# Side-chain replacements in an antibody Fv modelled against a bacterial MoaD/ThiS family protein

Target, a bacterial MoaD/ThiS family protein: MNDTVDQTVEVKVELFGRARIAADRREVTVVVPNRAGARDVAAALLESCPELEGLAVLEDGSGLLESYTLNLNGTTFIGESPVPIEPGDTLLLFSSQAGG

Starting Fv: VH: EVQLQQSGTVLARPGASVKMSCEASGYTLTDYLTHWLKKRPGQGLEWIGTINLQLDLVSYNQRFKGKAKLTAVTSTSTAYMELSSLTNEDSAVYYCTRYQFPTSKVPATSYWGQGTTLTVSS VL: DIQMTQTTSSLSASLGDRVTISCRASQDIGEDITWYQQKPDGTVKLLIYYDSKLQSGVPSRFSGSGSGTDYSLTISNLEQEDVANYFCQQGNIFTWTFGGGTKLEIK

Predicted complex (target, then binder):
């Protein structure tokens, strides 16, 4: 049974800070599983916005760099554990730390 | 109504430790990030760190690692900051704040505690 | 670290004036800047976020502008209640840096 096509959702990712600057856009549309964690979103971002490789997304697409944080709809921070993603949702990718 | 009530003025000696509090009311502490800031006279604010209770993560400004420790007790809706090995440079007003970064889904909001004054003197 | 610089530490103006407070970033921050007002009693209020977006409940005589590394807060038709310290911040949910502030006084 092929679950990936039937269990995916198209969702907007809003970009902030250094990710927004690097992508030169405020948002990008990605396709993610309808239950997604940070690793799923990272892989989808690499496909849709390669400018984020090595900046917000690890080069192999396996996850976000530690200085980046993912949020759903402004209310739920997304870590390793998948959460439900529904049509009309917005993911939020918060920028890298300033140097220290 | 959202409020952040900070603990009172602290007078301390060099080498001591202090733990100050930030009691939140009008919201669920775990739903929002809590930030801690330092303000010395004649200087701009410094970000000390941020506690994310949803992910159980604390992010520190590198300059405050080992100096500051951020914790929270959700049952009393209170965030804490402990400063250790105090020196005169730690004399400042310290703020806790709840900040919602603006997105297409939520507007910006900012709530600040009234500040806790720490004076470290020999 | 991204440094935020407000070179004017204090500013004196008259009622009804238009004043501009500047903030410069050490690198491009993509308009990710927030302006705050701290009243003499210590209360802090968010005025402007994301460079030019006015916070709900803030009078429209406050406005923000800028791009790249150079940003400003403008207060038109200055009122007595505007006596305060104004400071800028860069950063989203953490790793914040702040300008040193500009104290605005009447006369």
């Amino acid at each position: 049974m092929n679950d990936t096509v039937d269990q995916t959702v198209e969702v907007k990712v809003e970009l902030f800070g250094r990710a927004r600057i690097a992508a030169d856009r405020r948002e990008v549309t990605v396709v993610v599983p309808n239950r997604a964690g940070a690793r799923d979103v990272a892989a989808a971002l690499l496909e849709s916005c390669p400018e984020l490789e090595g900046l917000a997304v690890l080069e192999d697409g396996s996850g976000l760099l530690e200085s980046y944080t993912l949020n759903l709809n402004g209310t739920t921070f997304i870590g390793e554990s998948p959460v439900p993603i529904e049509p009309g949702d917005t993911l939020l990718l918060f920028s890298s730390q300033a140097g220290g | 109504e959202v409020q952040l009530q900070q603990s009172g003025t602290v007078l301390a000696r060099p080498g001591a430790s202090v733990k100050m509090s930030c009691e939140a009311s009008g919201y669920t502490l775990t739903d929002y990030l809590t930030h801690w800031l330092k303000k010395r006279p004649g200087q701009g604010l410094e970000w000390i760190g941020t506690i994310n209770l949803q992910l159980d993560l604390v992010s520190y400004n590198q300059r405050f690692k080992g100096k500051a420790k951020l914790t929270a007790v959700t049952s009393t809706s209170t965030a804490y900051m402990e400063l250790s090995s105090l020196t005169n440079e730690d004399s400042a007003v310290y703020y806790c704040t709840r900040y919602q970064f603006p997105t297409s889904k939520v507007p910006a909001t900012s709530y600040w505690g009234q500040g806790t004054t720490l004076t470290v003197s020999s | 670290d991204i440094q935020m610089t407000q070179t004017t530490s204090s500013l004196s103006a008259s009622l009804g004036d238009r004043v501009t407070i500047s903030c410069r970033a050490s690198q491009d921050i993509g308009e990710d800047i927030t302006w705050y007002q701290q009243k003499p009693d210590g209360t802090v209020k968010l005025l402007i976020y994301y460079d030019s977006k006015l916070q709900s409940g803030v009078p429209s005589r406050f406005s923000g502008s800028g791009s790249g590394t150079d940003y400003s807060l403008t207060i038109s038709n200055l009122e007595q209640e505007d006596v305060a310290n104004y400071f800028c911040q860069q950063g989203n949910i953490f790793t914040w840096t702040f300008g040193g502030g500009t104290k605005l006084e009447i006369k």

Numbering is sequential along each chain. Binder residues are marked HC (heavy chain) or LC (light chain), and unmarked residues belong to the target.

The site spans a strand surface bearing F77, L92 and F94, the neighbouring loops, and a basic patch formed by R20 and R26. In the starting design, CDR-H1 and CDR-H2 gather around F77, while CDR-H3 reaches F16, L92, F94 and E14. CDR-L1 and CDR-L2 face the arginines, and CDR-L3 lies against T69, F94 and Q97.

All structures and binding effects here are computed rather than measured, and may be mistaken. Each candidate is built on the incumbent, the best design so far, and its replacements are carried forward only if it ranks higher.

## Candidate 1: HC Q54Y, F101D and P102W

The HC replacements are Q to Y at position 54, F to D at position 101 and P to W at position 102. HC Q54 in CDR-H2 rests on F77 and hydrogen-bonds to the backbone of T75 and F77. In CDR-H3, HC F101 packs against F16 and F94, and HC P102 grazes F16.

With these replacements, the binder is predicted to hold the target much less firmly. No reliable pose emerges. A carboxylate facing aromatic rings is a plausible liability, as is losing a proline that restrains the loop, but the effects cannot be separated.

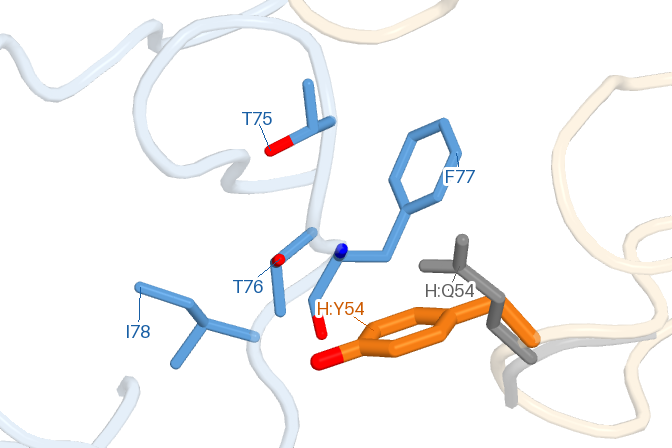
HC Q54Y near T75, F77 and I78, with the variant laid onto the earlier pose (in all close-ups, the old side chain is gray, the new one orange and target residues blue). Each close-up shows one of several predicted models, with close polar atoms joined by dashes; some don't hold up in repeat predictions, and the text doesn't count them.

## Candidate 2: HC N52G, LC E31Y and I93Q

This candidate changes N to G at HC position 52, E to Y at LC position 31 and I to Q at LC position 93. HC N52 touches F77, LC E31 forms a salt bridge with R26, and LC I93 lies against T69 and F94.

On this prediction, binding would be far weaker. The model cannot place the Fv with confidence. Each replacement could contribute: glycine offers F77 no side chain, tyrosine lacks the charge to pair with R26, and glutamine brings a polar amide to a nonpolar contact.

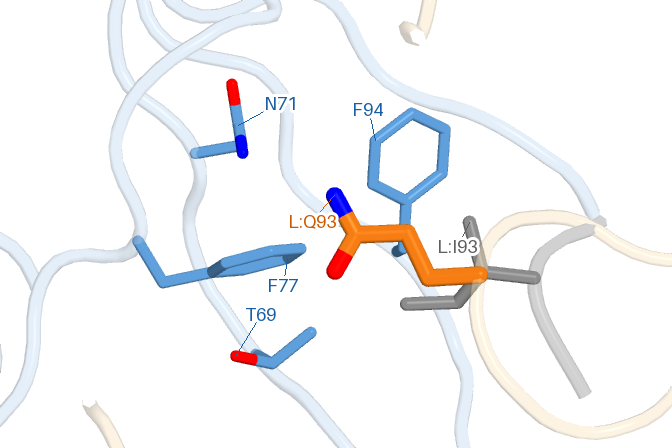
LC I93Q with T69, N71, F77 and F94.

## Candidate 3: HC L33Y, LC G30R

Here the replacements are L to Y at HC position 33 and G to R at LC position 30. HC L33 in CDR-H1 packs against F77, and the backbone of LC G30 in CDR-L1 hydrogen-bonds to R20.

The variant is expected to bind far less tightly than the incumbent, and its pose is uncertain. The new arginine may be repelled by R20, and tyrosine may be too bulky for the space beside F77.

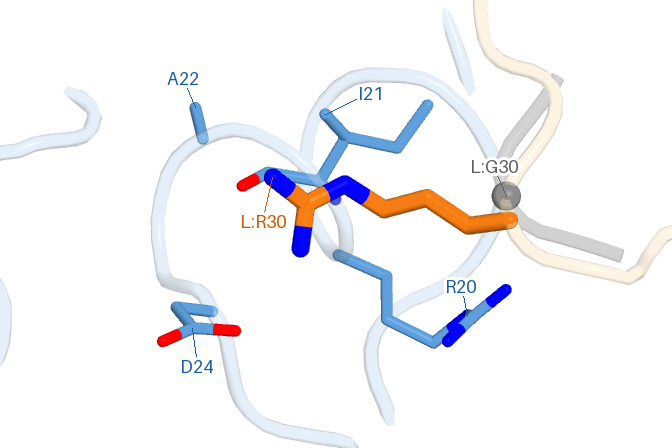
LC G30R near R20, I21 and D24, with the variant superposed on the earlier pose.

## Candidate 4: HC F101I, LC D32N and Y50I

F to I at HC position 101 accompanies D to N at LC position 32 and Y to I at LC position 50. HC F101 contacts F16 and F94, and LC D32 only brushes G17 and R20. LC Y50 in CDR-L2 leans on R20 and hydrogen-bonds to both arginines.

With these changes, the modelled binder holds the target less firmly. In a shifted pose, HC I101 packs against G74, F77 and F94, while LC N32 just reaches F16 and LC I50 just reaches R26. HC Q100 gains a hydrogen bond to the G74 backbone, but HC Q54 no longer rests on F77. Isoleucine evidently can occupy the hydrophobic patch, so part of the cost may lie in making the LC less acidic and less polar opposite the arginines.

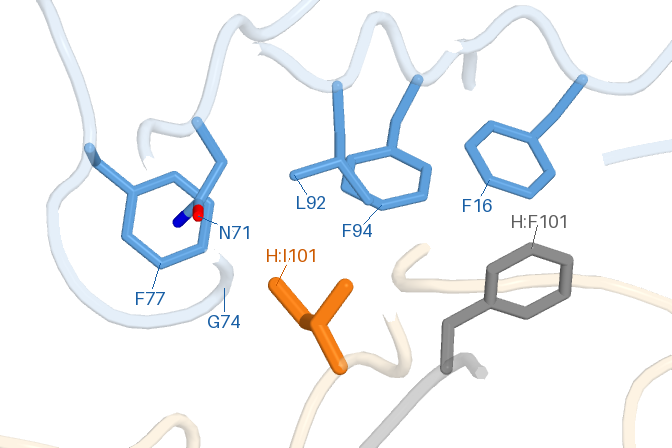
HC F101I among F16, G74, F77, L92 and F94.

## Candidate 5: HC L33W, LC D32H and Y50Q

The replacements are L to W at HC position 33, D to H at LC position 32 and Y to Q at LC position 50. The original residues respectively pack against F77, skim G17 and R20, and hydrogen-bond to R20 and R26.

The prediction is for much weaker binding, with no dependable pose. Tryptophan may crowd F77, and histidine removes a negative charge near R20, although neither explanation is tested alone.

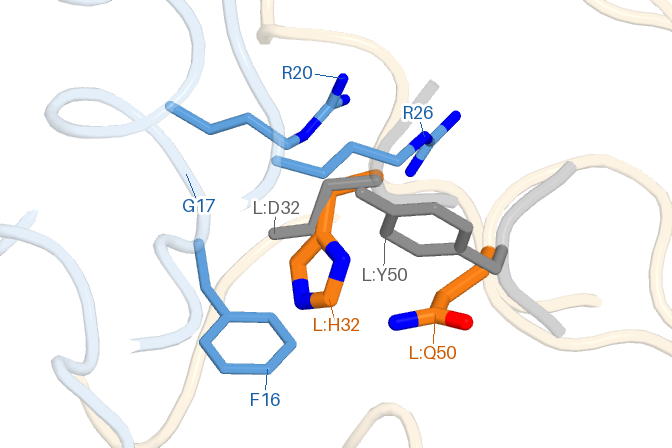
LC Y50Q and D32H near G17, R20 and R26, with the variant laid onto the earlier pose.

## Candidate 6: HC F101R and K105E, LC Y50W

This candidate combines F to R at HC position 101, K to E at HC position 105 and Y to W at LC position 50. HC F101 sits against F16 and F94, and LC Y50 engages both arginines. HC K105 lies along N73 and T90 and hydrogen-bonds to the G88 backbone.

This variant should, by the model, bind much less tightly than the incumbent. Its placement is unresolved. Arginine would bring a charge into the hydrophobic patch, and glutamate cannot donate a hydrogen bond to a backbone carbonyl as lysine can. Either could contribute, as could the larger LC ring.

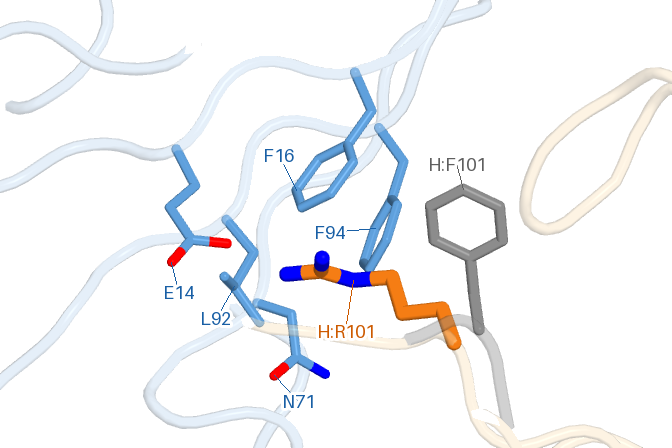
HC F101R near F16, L92 and F94, with the variant superposed on the earlier pose.

## Candidate 7: LC D32T, Y50Q and N92R

The LC receives D to T at position 32, Y to Q at position 50 and N to R at position 92. LC D32 lies at the edge of G17 and R20, LC Y50 bonds to both arginines, and LC N92 in CDR-L3 packs against F94.

With this set, the computed hold on the target is much looser, and no trustworthy pose is found. Removing an acid and adding a base may make the LC a poorer match for the basic patch.

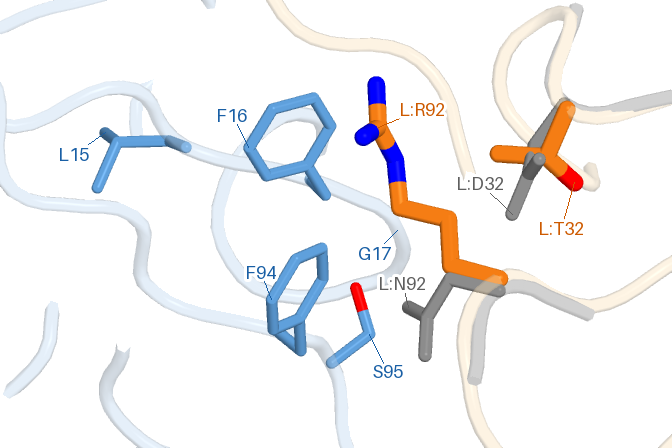
LC N92R and D32T near F16, G17 and F94, with the variant laid onto the earlier pose.

## Candidate 8: HC L33F and T103E, LC G30F

The replacements are L to F at HC position 33, T to E at HC position 103 and G to F at LC position 30. HC L33 touches F77, HC T103 nestles against F16, L92 and F94, and the LC G30 backbone bonds to R20.

On this prediction, the changes would greatly weaken binding. The complex has no well-defined pose. Glutamate would have to shed water to occupy the threonine's nonpolar surroundings, and the added rings may not fit.

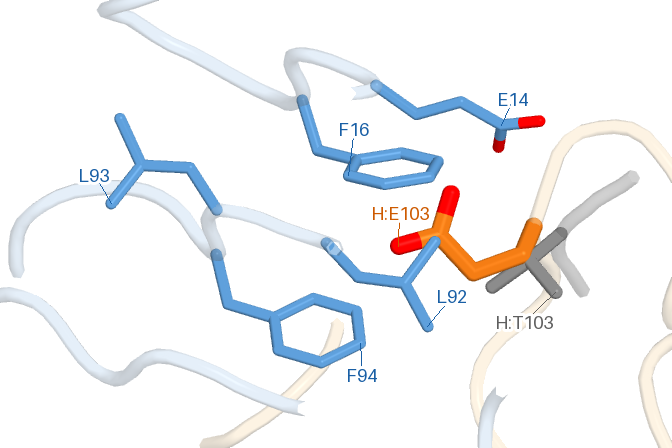
HC T103E near E14, F16, L92 and F94, with the variant superposed on the earlier pose.

## Candidate 9: HC L55K and K105H

The HC changes are L to K at position 55 and K to H at position 105. HC L55 packs against F77, while HC K105 contacts N73 and T90 and bonds to the G88 backbone.

The variant is expected to bind far less tightly than the incumbent, and its pose is unreliable. Lysine probably covers F77 less well than leucine, and histidine may be too short to reach G88.

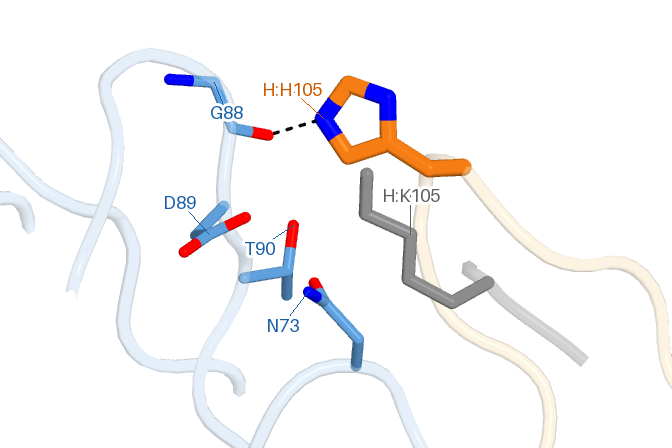
HC K105H with N73, G88, D89 and T90.

## Candidate 10: HC T103K, LC I29R and F94L

T to K at HC position 103 comes with I to R at LC position 29 and F to L at LC position 94. HC T103 packs against F16, L92 and F94. LC I29 makes only glancing contact with I21, as LC F94 does with S67 and T69.

With these replacements, the binder is predicted to hold the target less firmly. The pose moves, and HC K103 forms a salt bridge with D89. LC L94 packs against target F94, and LC R29 skims G17, I21, A98 and G99. Meanwhile, HC Q54 stops packing on F77, HC F101 trades F94 for L92, and HC S104 loses its backbone bond to E14. The new salt bridge apparently does not offset the rearrangement.

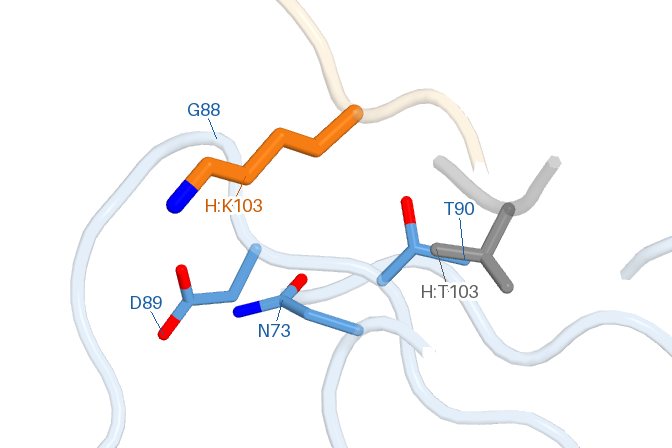
HC T103K with N73, G88, D89 and T90, with the old binder laid onto the new pose.

## Candidate 11: HC S104R, LC E31R and I93L

The replacements are S to R at HC position 104, E to R at LC position 31 and I to L at LC position 93. HC S104 hydrogen-bonds to E14 through both backbone and side chain. LC E31 pairs with R26, and LC I93 packs against T69 and F94.

Binding is predicted to be far weaker. HC R104 loses the bonds to E14 and lies near the like charge of K12, while LC R31 finds no stable partner. LC L93 keeps the isoleucine's contacts and adds F77, which makes the arginines the likelier cause.

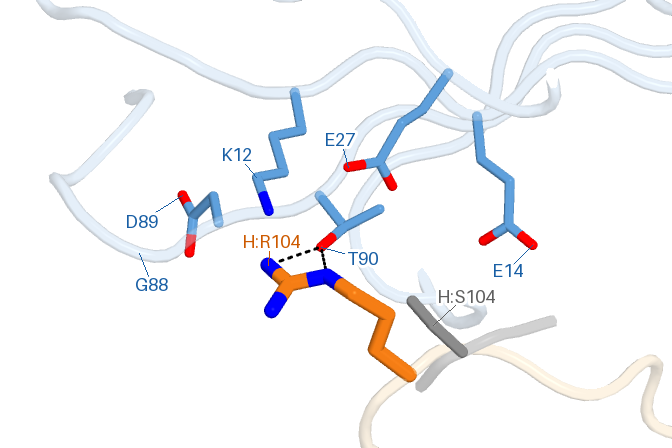
HC S104R with K12, E14, E27 and D89.

## Candidate 12: LC G30D, Y50D and F94V

The LC receives G to D at position 30, Y to D at position 50 and F to V at position 94. LC G30 bonds to R20 through its backbone, LC Y50 engages R20 and R26, and LC F94 grazes S67 and T69.

This variant is expected to bind more tightly than the starting design, and it becomes the incumbent. In a shifted pose, LC D30 forms salt bridges with R20 and R26, LC V94 packs against S96, and LC D50 has no persistent contact. HC Q100 gains a bond to the G74 backbone, HC F101 exchanges F16 for N71 and G74, and HC K105 leaves T90. A better charge match to the arginines is a reasonable explanation, though the smaller residue at LC position 94 may also help the Fv settle.

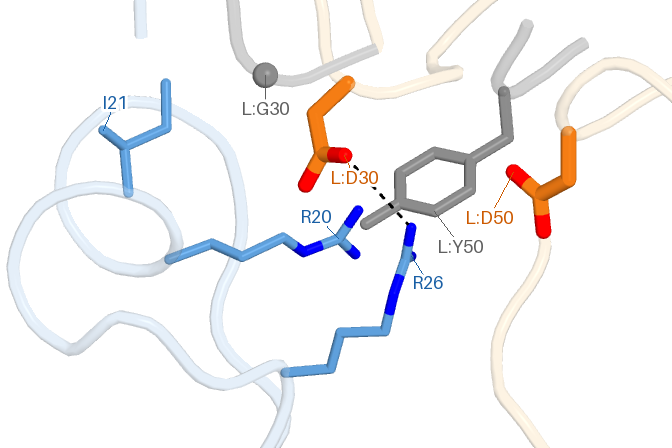
LC G30D and Y50D with R20, I21 and R26.

## Candidate 13: LC D30G and S52D

D to G at LC position 30 restores the original residue, alongside S to D at LC position 52. In the incumbent, LC D30 pairs with both arginines, and LC S52 has no lasting target contact.

With this pair, the modelled binder holds the target more firmly, and both replacements are carried forward. LC G30 recovers its backbone bond to R20, LC D50 now forms a salt bridge with R26, and LC D28 packs against I21. LC D52 makes no steady contact, so any contribution is presumably indirect, perhaps electrostatic. The salt bridges from LC D30 prove dispensable here, possibly because LC D50 takes over at R26.

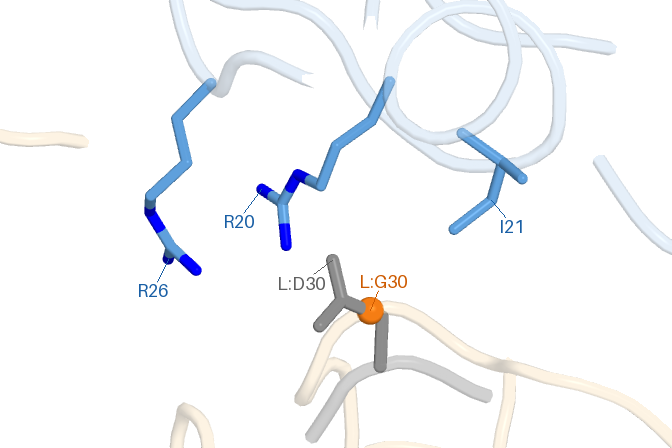
LC D30G with R20, I21 and R26.

## Candidate 14: HC K105S, LC V94N

The replacements are K to S at HC position 105 and V to N at LC position 94. HC K105 bonds to the G88 backbone, and LC V94 rests against S96.

On this prediction, binding would be weaker, so the incumbent stands. HC S105 loses steady contact with the target, probably for lack of reach. LC N94 hydrogen-bonds to S96, but this seems not to compensate for the lost lysine bond and valine packing.

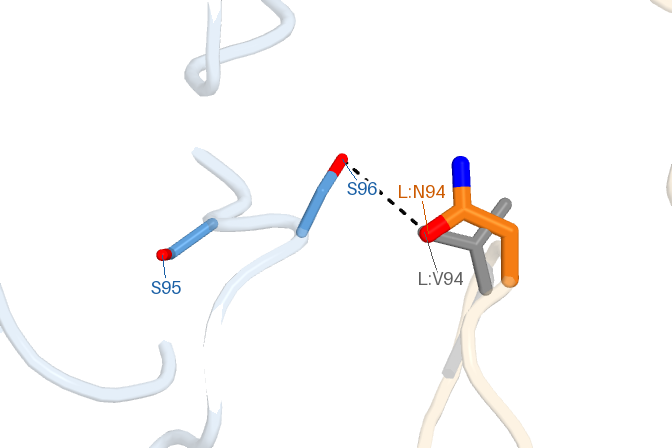
LC V94N with S95 and S96.

## Candidate 15: HC S104E, LC E31N

This candidate changes S to E at HC position 104 and E to N at LC position 31. HC S104 hydrogen-bonds to E14, and LC E31 forms a salt bridge with R26.

The variant is expected to bind less tightly than the incumbent and is not retained. HC E104 has no stable contact, and LC N31 only brushes the arginines. As the pose shifts, HC F101 regains F16 but loses G74, F77 and F94. Repulsion from E14 and the missing salt bridge are both plausible causes.

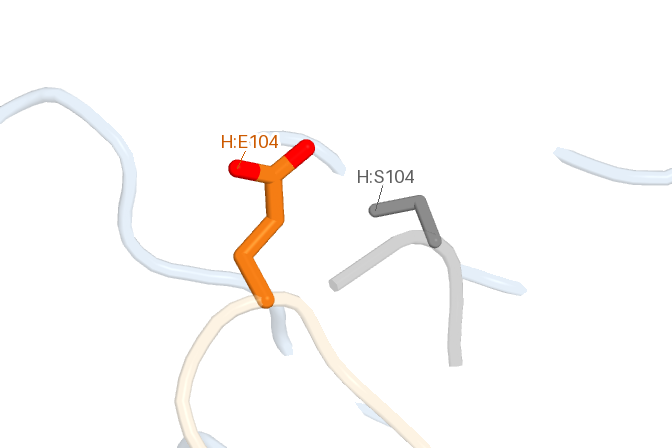
HC S104E, with the old binder laid onto the new pose and no target residue near enough to draw.

## The final design

Candidate 13 is the best design overall, with a confidently modelled interface and stronger predicted binding than the start. It differs from the start only in the LC: Y to D at position 50, S to D at position 52 and F to V at position 94.

Final Fv: VH: EVQLQQSGTVLARPGASVKMSCEASGYTLTDYLTHWLKKRPGQGLEWIGTINLQLDLVSYNQRFKGKAKLTAVTSTSTAYMELSSLTNEDSAVYYCTRYQFPTSKVPATSYWGQGTTLTVSS VL: DIQMTQTTSSLSASLGDRVTISCRASQDIGEDITWYQQKPDGTVKLLIYDDDKLQSGVPSRFSGSGSGTDYSLTISNLEQEDVANYFCQQGNIVTWTFGGGTKLEIK

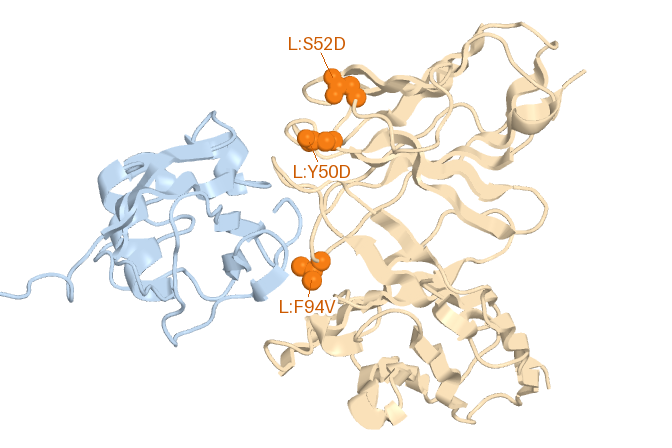
The whole final complex, with the target pale blue, the binder pale orange and side chains that differ from the start as orange spheres.

## What the predictions favor

Because every candidate combines replacements, preferences at single positions remain inferences.

On the hydrophobic surface, the predictions favor the original uncharged side chains. HC L33, N52, Q54 and L55 surround F77, with HC Q54 also bonding to the target backbone. HC F101 spans F77, L92 and F94, supported by the compact HC T103 at L92 and by LC N92 and I93 at F94. Around this core, the favored arrangement has a small hydrogen-bonding residue at HC position 104 for E14, a long donor at HC position 105 for G88, and a small nonpolar residue at LC position 94 against S96.

Opposite the arginines, the predictions favor an acidic LC surface. LC E31 and D50 pair with R26, CDR-L2 also carries LC D52, and the backbone of LC G30 engages R20.

The changes to avoid are those found in candidates predicted to bind less well: aromatic rings at HC position 33, charges at HC positions 55, 101, 103 and 104, arginines in CDR-L1, and removal of LC E31 or HC K105. A new salt bridge or hydrogen bond is no guarantee of a predicted gain, particularly when existing contacts are lost with it.